The binder, a nanobody, covered a surface of strands and adjoining loops on a DUF2807 domain-containing protein from Acidobacteriota. This surface was rich in glycine and alanine, with a few charged side chains among them. All structures and binding changes described here were computed, and none was observed in an experiment.

Target sequence, possibly one domain of the protein: MKLTITLLLALLLTGCGHMKDFGDEVVGSGAIKTEKRAVSAFKTIDASGAFDVEVVCGKEPGLELEGDDNILPLVKTEVRGDTLYLKSEKSYSVKNSIRVRLTVQNLEGIASSGATSFRVTAIKNEKMKVDISGASSINLSGETKTLDMDLSGASKVDTESLRAERVSIDMSGAGKANVYASEELNAEVSGAGSVTYSGNPKTVNPKVSGVGSVSRKST

Starting binder sequence: DVQLVESGGGLVQAGGSLGLSCAASGTIYKILAMGWYRQAPGKQREMVATSLDDGDTFYADSAKGRFTISRDNAKNTVYLQMNSLKPEDTAVYYCNYMILHRNMKVGEYWGQGTQVTVSS

In silico complex, binder last:
Amino acid sequence: MKLTITLLLALLLTGCGHMKDFGDEVVGSGAIKTEKRAVSAFKTIDASGAFDVEVVCGKEPGLELEGDDNILPLVKTEVRGDTLYLKSEKSYSVKNSIRVRLTVQNLEGIASSGATSFRVTAIKNEKMKVDISGASSINLSGETKTLDMDLSGASKVDTESLRAERVSIDMSGAGKANVYASEELNAEVSGAGSVTYSGNPKTVNPKVSGVGSVSRKST
Amino acid sequence: DVQLVESGGGLVQAGGSLGLSCAASGTIYKILAMGWYRQAPGKQREMVATSLDDGDTFYADSAKGRFTISRDNAKNTVYLQMNSLKPEDTAVYYCNYMILHRNMKVGEYWGQGTQVTVSS
């Protein structure tokens, strides 16, 4: 089996993230239901499954699931500390994505190690952190002072509608990011992809050691 | 499980061309990215070219204009066409796949490597 090779002596090691796919999958019923769940306050979301997550900030904590009636029981939703954890106990196959609709007073972070898309609106905070090690699409809107993104998986990030003063991006994975920064952009691309920015920041500090670019959006 | 099989390496004179291929086999739900890396003697491994699942491609400056990455999705195969080769392109070339599995986890996989030698 092949592994990551750091020297000329290549290791034929296994890939990472192996799983039992065949025979463990639950097929969705096609009977869609909506389910509300009680949730305490949180500031961060950690998703390790396949979800379509929508968050509206500036409201009391709320959680509603929508999906196949036989899949929703597999979806775990739990707040520990300041973090809401979203995960699935088993692999599943569905025609329509499992939707998670959240409300929360303030959101300061999202992390995804699965295949989850996020759409977060009405952000108004001092800091926002994004950590993608899975395969995610991210859309953020509102305002923040600092936006800090660590993109080590496969990502498509659109934060052009998130009015940030300072943006820091570390792209070691594969993907694309479209951001807004009014004061400062620090962008490192050691993986594969592009960072496009708007907002006319006073300082732009790009570092491209991988394959890709950091460039201002064409008007 | 996923296995990557590289082919197409060899010896070529400076100014010549060489095509590499890498086929992925096994249980594959979705390929997120395909790419080529290389490692010359005494140097760190470096990216050469990457193809994203949306068709976008990215190249290292040293490869731009001379190398072309392409893919055949039906065969889960990525190619690297290398033209106008230079002695500095001498290295072991590795393919790299980023794959989404049915349990929604992302795995990264590497080929065994294929030697490319460019003589002056």

Residues were numbered sequentially along each chain, not by an antibody convention. Every substitution was made in the binder, and each candidate was built on and compared with the working design, the best obtained up to that point.

## Candidate 1

The substitution p.Val106Asn replaced a CDR3 valine that lay against target Gly134 and Ala135. It was flagged for a large predicted loss of affinity and was not kept. No reliable binding pose emerged. Asparagine is close to valine in size, but its amide probably lacked hydrogen-bond partners on this nonpolar patch.

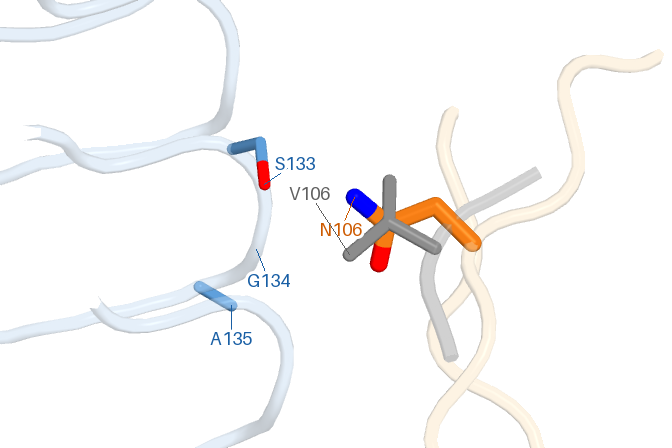
Close-up of p.Val106Asn with target Ser133, Gly134 and Ala135, showing the old side chain in gray, the new one in orange and target residues in blue. The close-ups each come from a single predicted structure, whose polar contacts are dashed; the discussion ignores those that don't recur across predictions.

## Candidate 2

In CDR2, p.Leu52Tyr replaced a leucine resting on target Ala174 and Gly175. Here, predicted binding became much worse, and leucine was retained. The variant could not be placed on the target with confidence. A longer, rigid ring may not have fitted where leucine lay so close to the target backbone.

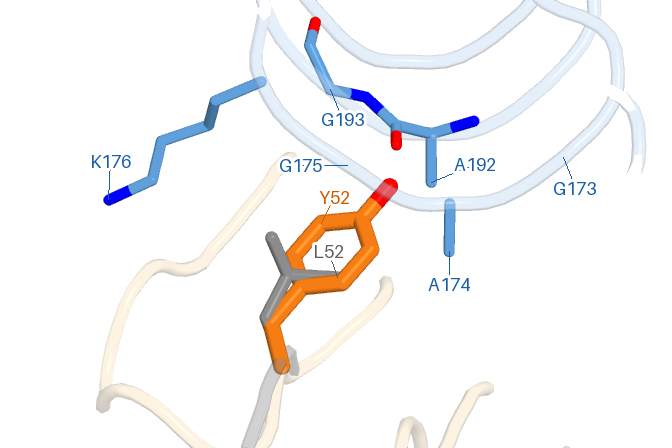
Close-up of p.Leu52Tyr, laid onto the earlier design's pose, with target Gly173, Ala174, Gly175, Lys176, Ala192 and Gly193.

## Candidate 3

The substitution p.Leu100Asn altered a CDR3 residue that contacted target Ala115. Once it was introduced, the binder was predicted to bind far more loosely, and the candidate was dropped. Again there was no dependable pose. An amide was presumably a poor replacement for leucine against an alanine methyl group.

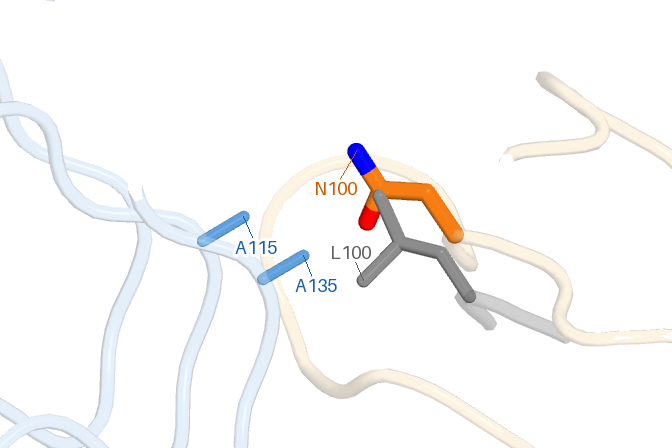
Close-up of p.Leu100Asn with target Ala115 and Ala135.

## Candidate 4

The substitution p.Tyr109Ser removed a CDR3 ring that had no consistent target contact. Carrying it, the binder formed a stronger predicted interaction, and this candidate became the working design. Serine made no consistent contact either, but the pose shifted and binder Met98 reached target Ala174. The benefit therefore seemed indirect, perhaps arising from how CDR3 settled without the ring.

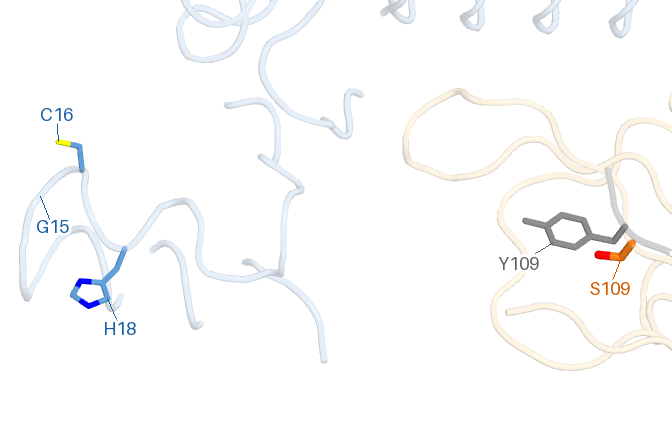
Close-up of p.Tyr109Ser with target Gly15, Cys16 and His18.

## Candidate 5

In CDR1, p.Leu32Asp replaced a leucine spanning target Ala135 and Ala154. A large affinity loss was predicted, and the working design was unchanged. Aspartate touched only Ala154, the pose moved, and binder framework residue Met47 lost target Gly210. Placing a carboxylate against methyl groups probably cost it water without supplying a compensating charge.

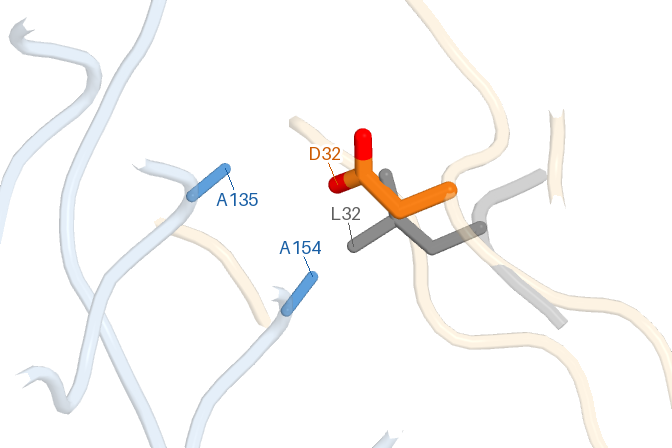
Close-up of p.Leu32Asp with target Ala135 and Ala154.

## Candidate 6

The substitution p.Leu32Tyr put an aromatic ring in place of the same leucine over target Ala135 and Ala154. In this case modelled binding worsened, and leucine stayed. Tyrosine kept only Ala135. Binder Met47 exchanged target Gly210 for Ala192, and binder Met98 lost target Ala174. The ring apparently preserved some nonpolar contact but had the wrong shape to cover both alanines.

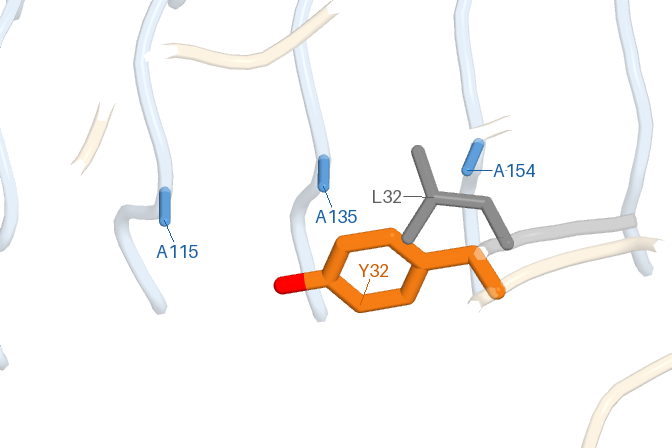
Close-up of p.Leu32Tyr with target Ala115, Ala135 and Ala154.

## Candidate 7

In CDR2, p.Asp56Trp replaced an aspartate that lay against target Lys176 and formed a salt bridge with it. With this substitution in place, the binder was expected to hold the target far more loosely, and it was not carried forward. No credible pose was found. Loss of the charge pair, the bulk of tryptophan, or both could have been responsible.

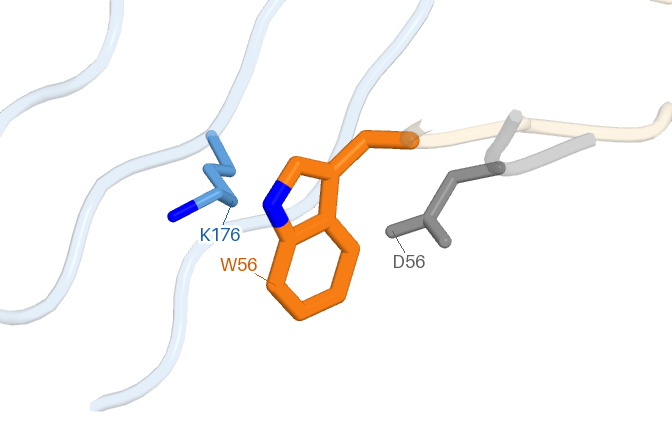
Close-up of p.Asp56Trp with target Lys176.

## Candidate 8

The substitution p.Phe58Ala truncated a CDR2 ring that covered target Lys176, Gly193, Ser194 and Val211. The resulting binder formed a much weaker computed interaction than the working design and was set aside. Its position on the target was uncertain. A single methyl group probably could not replace the broad face that phenylalanine laid across these strands.

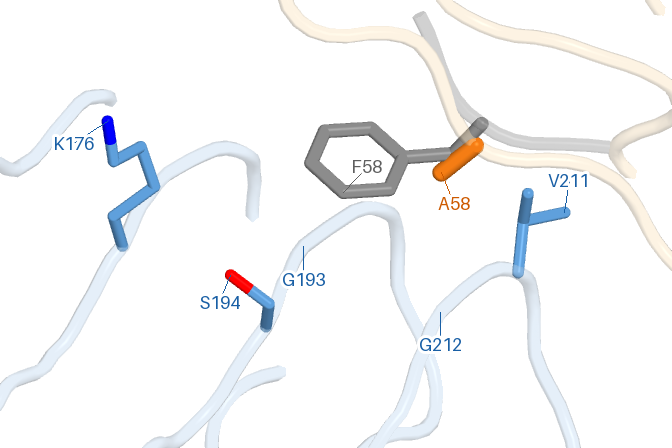
Close-up of p.Phe58Ala with target Lys176, Gly193, Ser194, Val211 and Gly212.

## Candidate 9

The substitution p.Val106Tyr enlarged the CDR3 residue seated on target Gly134 and Ala135. It was flagged for a predicted affinity loss and was not adopted. Tyrosine retained only Gly134. Binder Leu32 lost target Ala135, binder Leu52 traded target Ala174 for Lys176, and binder Met47 traded target Gly210 for Ala192. These scattered changes suggested that the ring disturbed packing well beyond its own site.

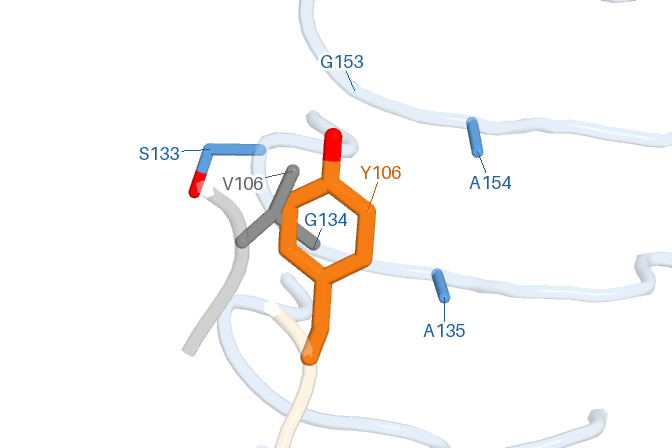
Close-up of p.Val106Tyr with target Ser133, Gly134, Ala135, Gly153 and Ala154.

## Candidate 10

The substitution p.Val106Ile added one carbon to the valine over target Gly134 and Ala135. For this candidate, predicted binding declined, and valine was kept. Isoleucine preserved both contacts and added target Gly153, so the contacts did not explain the decline. The site may have had little room for a larger side chain.

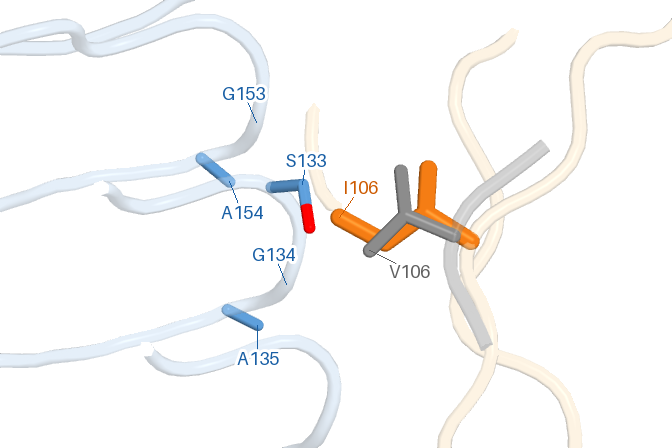
Close-up of p.Val106Ile with target Ser133, Gly134, Ala135, Gly153 and Ala154.

## Candidate 11

In CDR2, p.Asp54Trp replaced an aspartate that touched target Lys156 and formed a salt bridge with target Lys176. Once it was made, the binder was modelled as binding more loosely, and the candidate was discarded. Tryptophan lay on target Ser155 and Gly175 instead. Binder Asp53 also lost its salt bridge to Lys156, and binder Met47 lost target Gly210. The new packing apparently did not make up for the lost charge pairs.

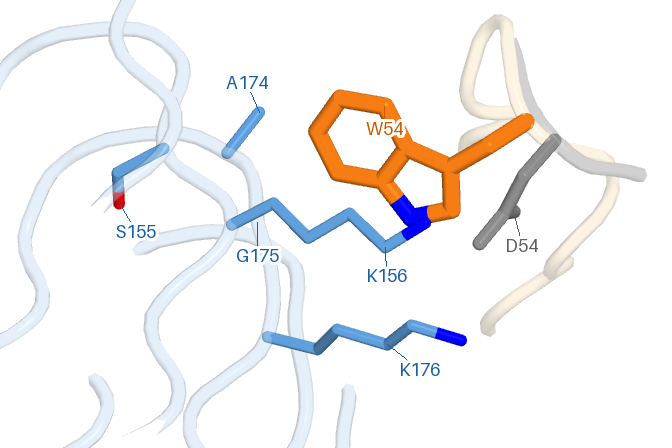
Close-up of p.Asp54Trp with target Ser155, Lys156, Ala174, Gly175 and Lys176.

## Candidate 12

The pair p.Met34Ser/p.Asn103Ser changed a CDR1 methionine with no persistent target contact and a CDR3 asparagine that only grazed target Ser91. Carrying both, the binder formed a stronger predicted interaction and became the new working design. Binder Ser34 still had no persistent contact, and binder Ser103 still only brushed Ser91. The contacts offered no explanation, and neither substitution could be credited alone.

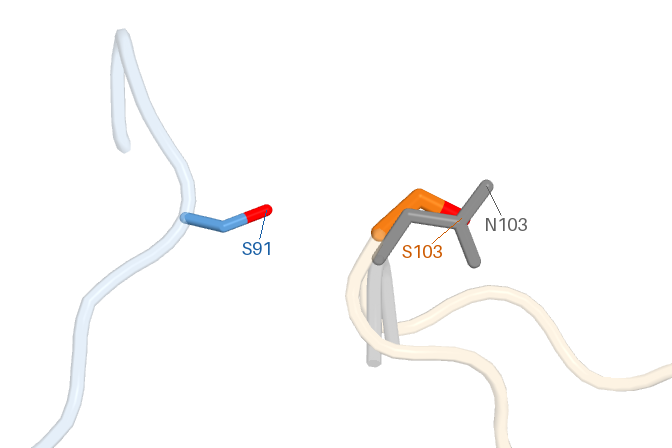
Close-up of p.Asn103Ser with target Ser91.

## Candidate 13

The substitution p.Leu32Gly removed the CDR1 side chain bridging target Ala135 and Ala154. A large loss of affinity was computed, and the working design stood. Glycine made only marginal contact with Ala154, and the pose shifted. Binder Phe58 lost target Gly212 and binder Met98 lost target Ala174, while binder Met47 gained target Ala192. Together with the aspartate and tyrosine variants, this suggested that leucine helped seat the binder by covering both alanines.

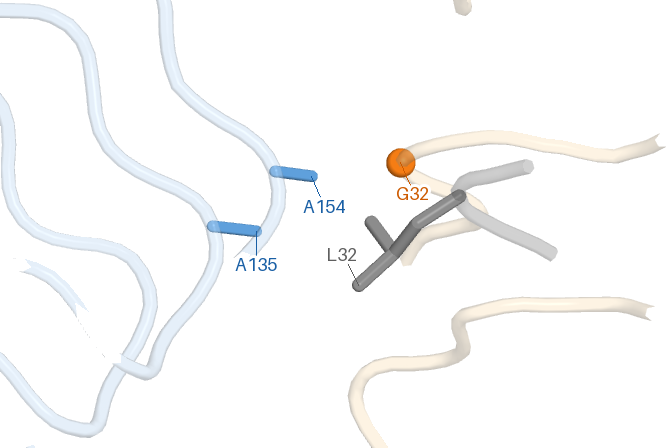
Close-up of p.Leu32Gly with target Ala135 and Ala154.

## Candidate 14

The substitution p.Val106Leu lengthened the residue on target Gly134 and Ala135 and moved its branch point outward. Here, binding was predicted to weaken, and valine was again retained. Leucine gave up both contacts and rested on target Gly153. Since asparagine, tyrosine and isoleucine had also fared worse, the site appeared to favor a side chain that was both compact and nonpolar.

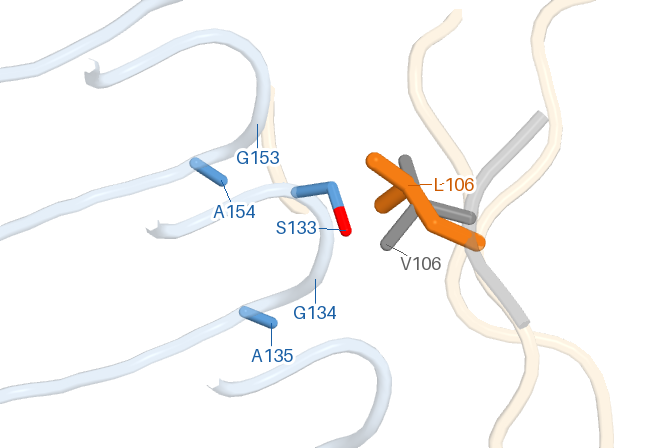
Close-up of p.Val106Leu with target Ser133, Gly134, Ala135, Gly153 and Ala154.

## Candidate 15

The pair p.Tyr59Thr/p.Leu100Phe replaced a CDR2 tyrosine that lightly touched target Val211 and the CDR3 leucine on target Ala115. With both in place, the binder was predicted to bind far more loosely, and neither was kept. Each new residue preserved its predecessor's contact, while binder Met47 gained target Ala192 and binder Met98 lost target Ala174. These modest changes did not account for so large a loss, which could not be assigned to either substitution.

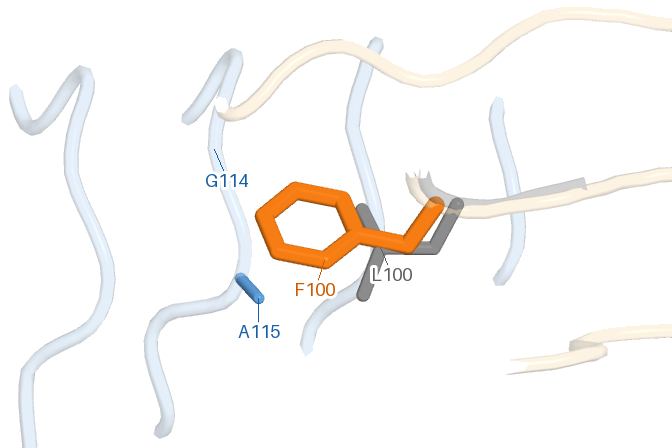
Close-up of p.Leu100Phe with target Gly114 and Ala115.

## Candidate 16

In CDR3, p.Met104Ala shortened a methionine lying on target Ala50. Carrying it, the binder formed a stronger modelled interaction than the working design, which it replaced. Alanine kept Ala50 and added target Gly49. Binder Tyr29 now rested on target Val94 and Lys95, and binder Arg102 formed a backbone-to-backbone hydrogen bond with Val94. The smaller side chain probably let the loops approach more closely, outweighing the loss of binder Met98's contact with target Ala174.

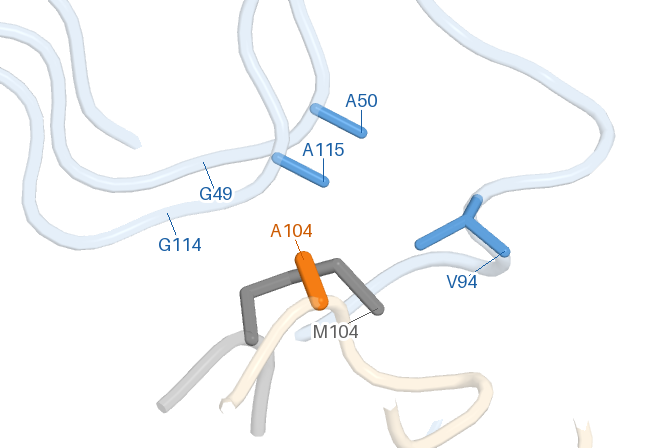
Close-up of p.Met104Ala with target Gly49, Ala50, Val94, Gly114 and Ala115.

## Final design

Candidate 16, carrying p.Met34Ser/p.Asn103Ser/p.Met104Ala/p.Tyr109Ser, was the best overall. Its predicted binding was far better than that of the starting design, and its interface was modelled with confidence.

Final binder sequence: DVQLVESGGGLVQAGGSLGLSCAASGTIYKILASGWYRQAPGKQREMVATSLDDGDTFYADSAKGRFTISRDNAKNTVYLQMNSLKPEDTAVYYCNYMILHRSAKVGESWGQGTQVTVSS

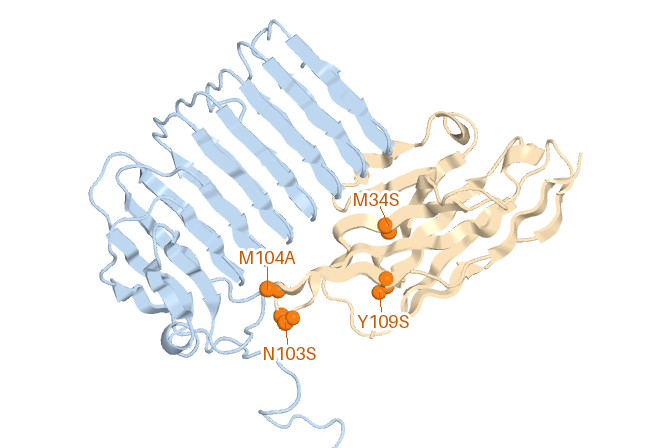
The whole final complex, with the target in pale blue, the binder in pale orange and side chains that differ from the start as orange spheres.

## What the predictions favored

The predictions favored closely fitted nonpolar side chains over the target's glycines and alanines. In the binder, these were Leu32 on Ala135 and Ala154, Val106 on Gly134 and Ala135, Leu52 on Ala174 and Gly175, and the broad ring of Phe58 across Gly193, Ser194, Val211 and Gly212. Leucine was also preferred to asparagine at binder position 100, although its contact with target Ala115 was not evident in the final model. Binder Met47, Thr50 and Met98 contributed packing but were never varied.

Charged target residues were met by opposite charges. Binder Asp54 and Asp56 paired with Lys176, Asp53 with Lys156, and Arg102 with Glu25, though Arg102 also lay near the like charge of target Lys95. Alanine was favored over methionine at binder position 104, and every retained substitution made a side chain smaller, mostly at positions with little or no target contact.

The predictions argued against polar or charged groups on the alanine patches, extra bulk at binder positions 32, 52 and 106, truncation of Leu32 or Phe58, and tryptophan in place of the aspartates facing target Lys176.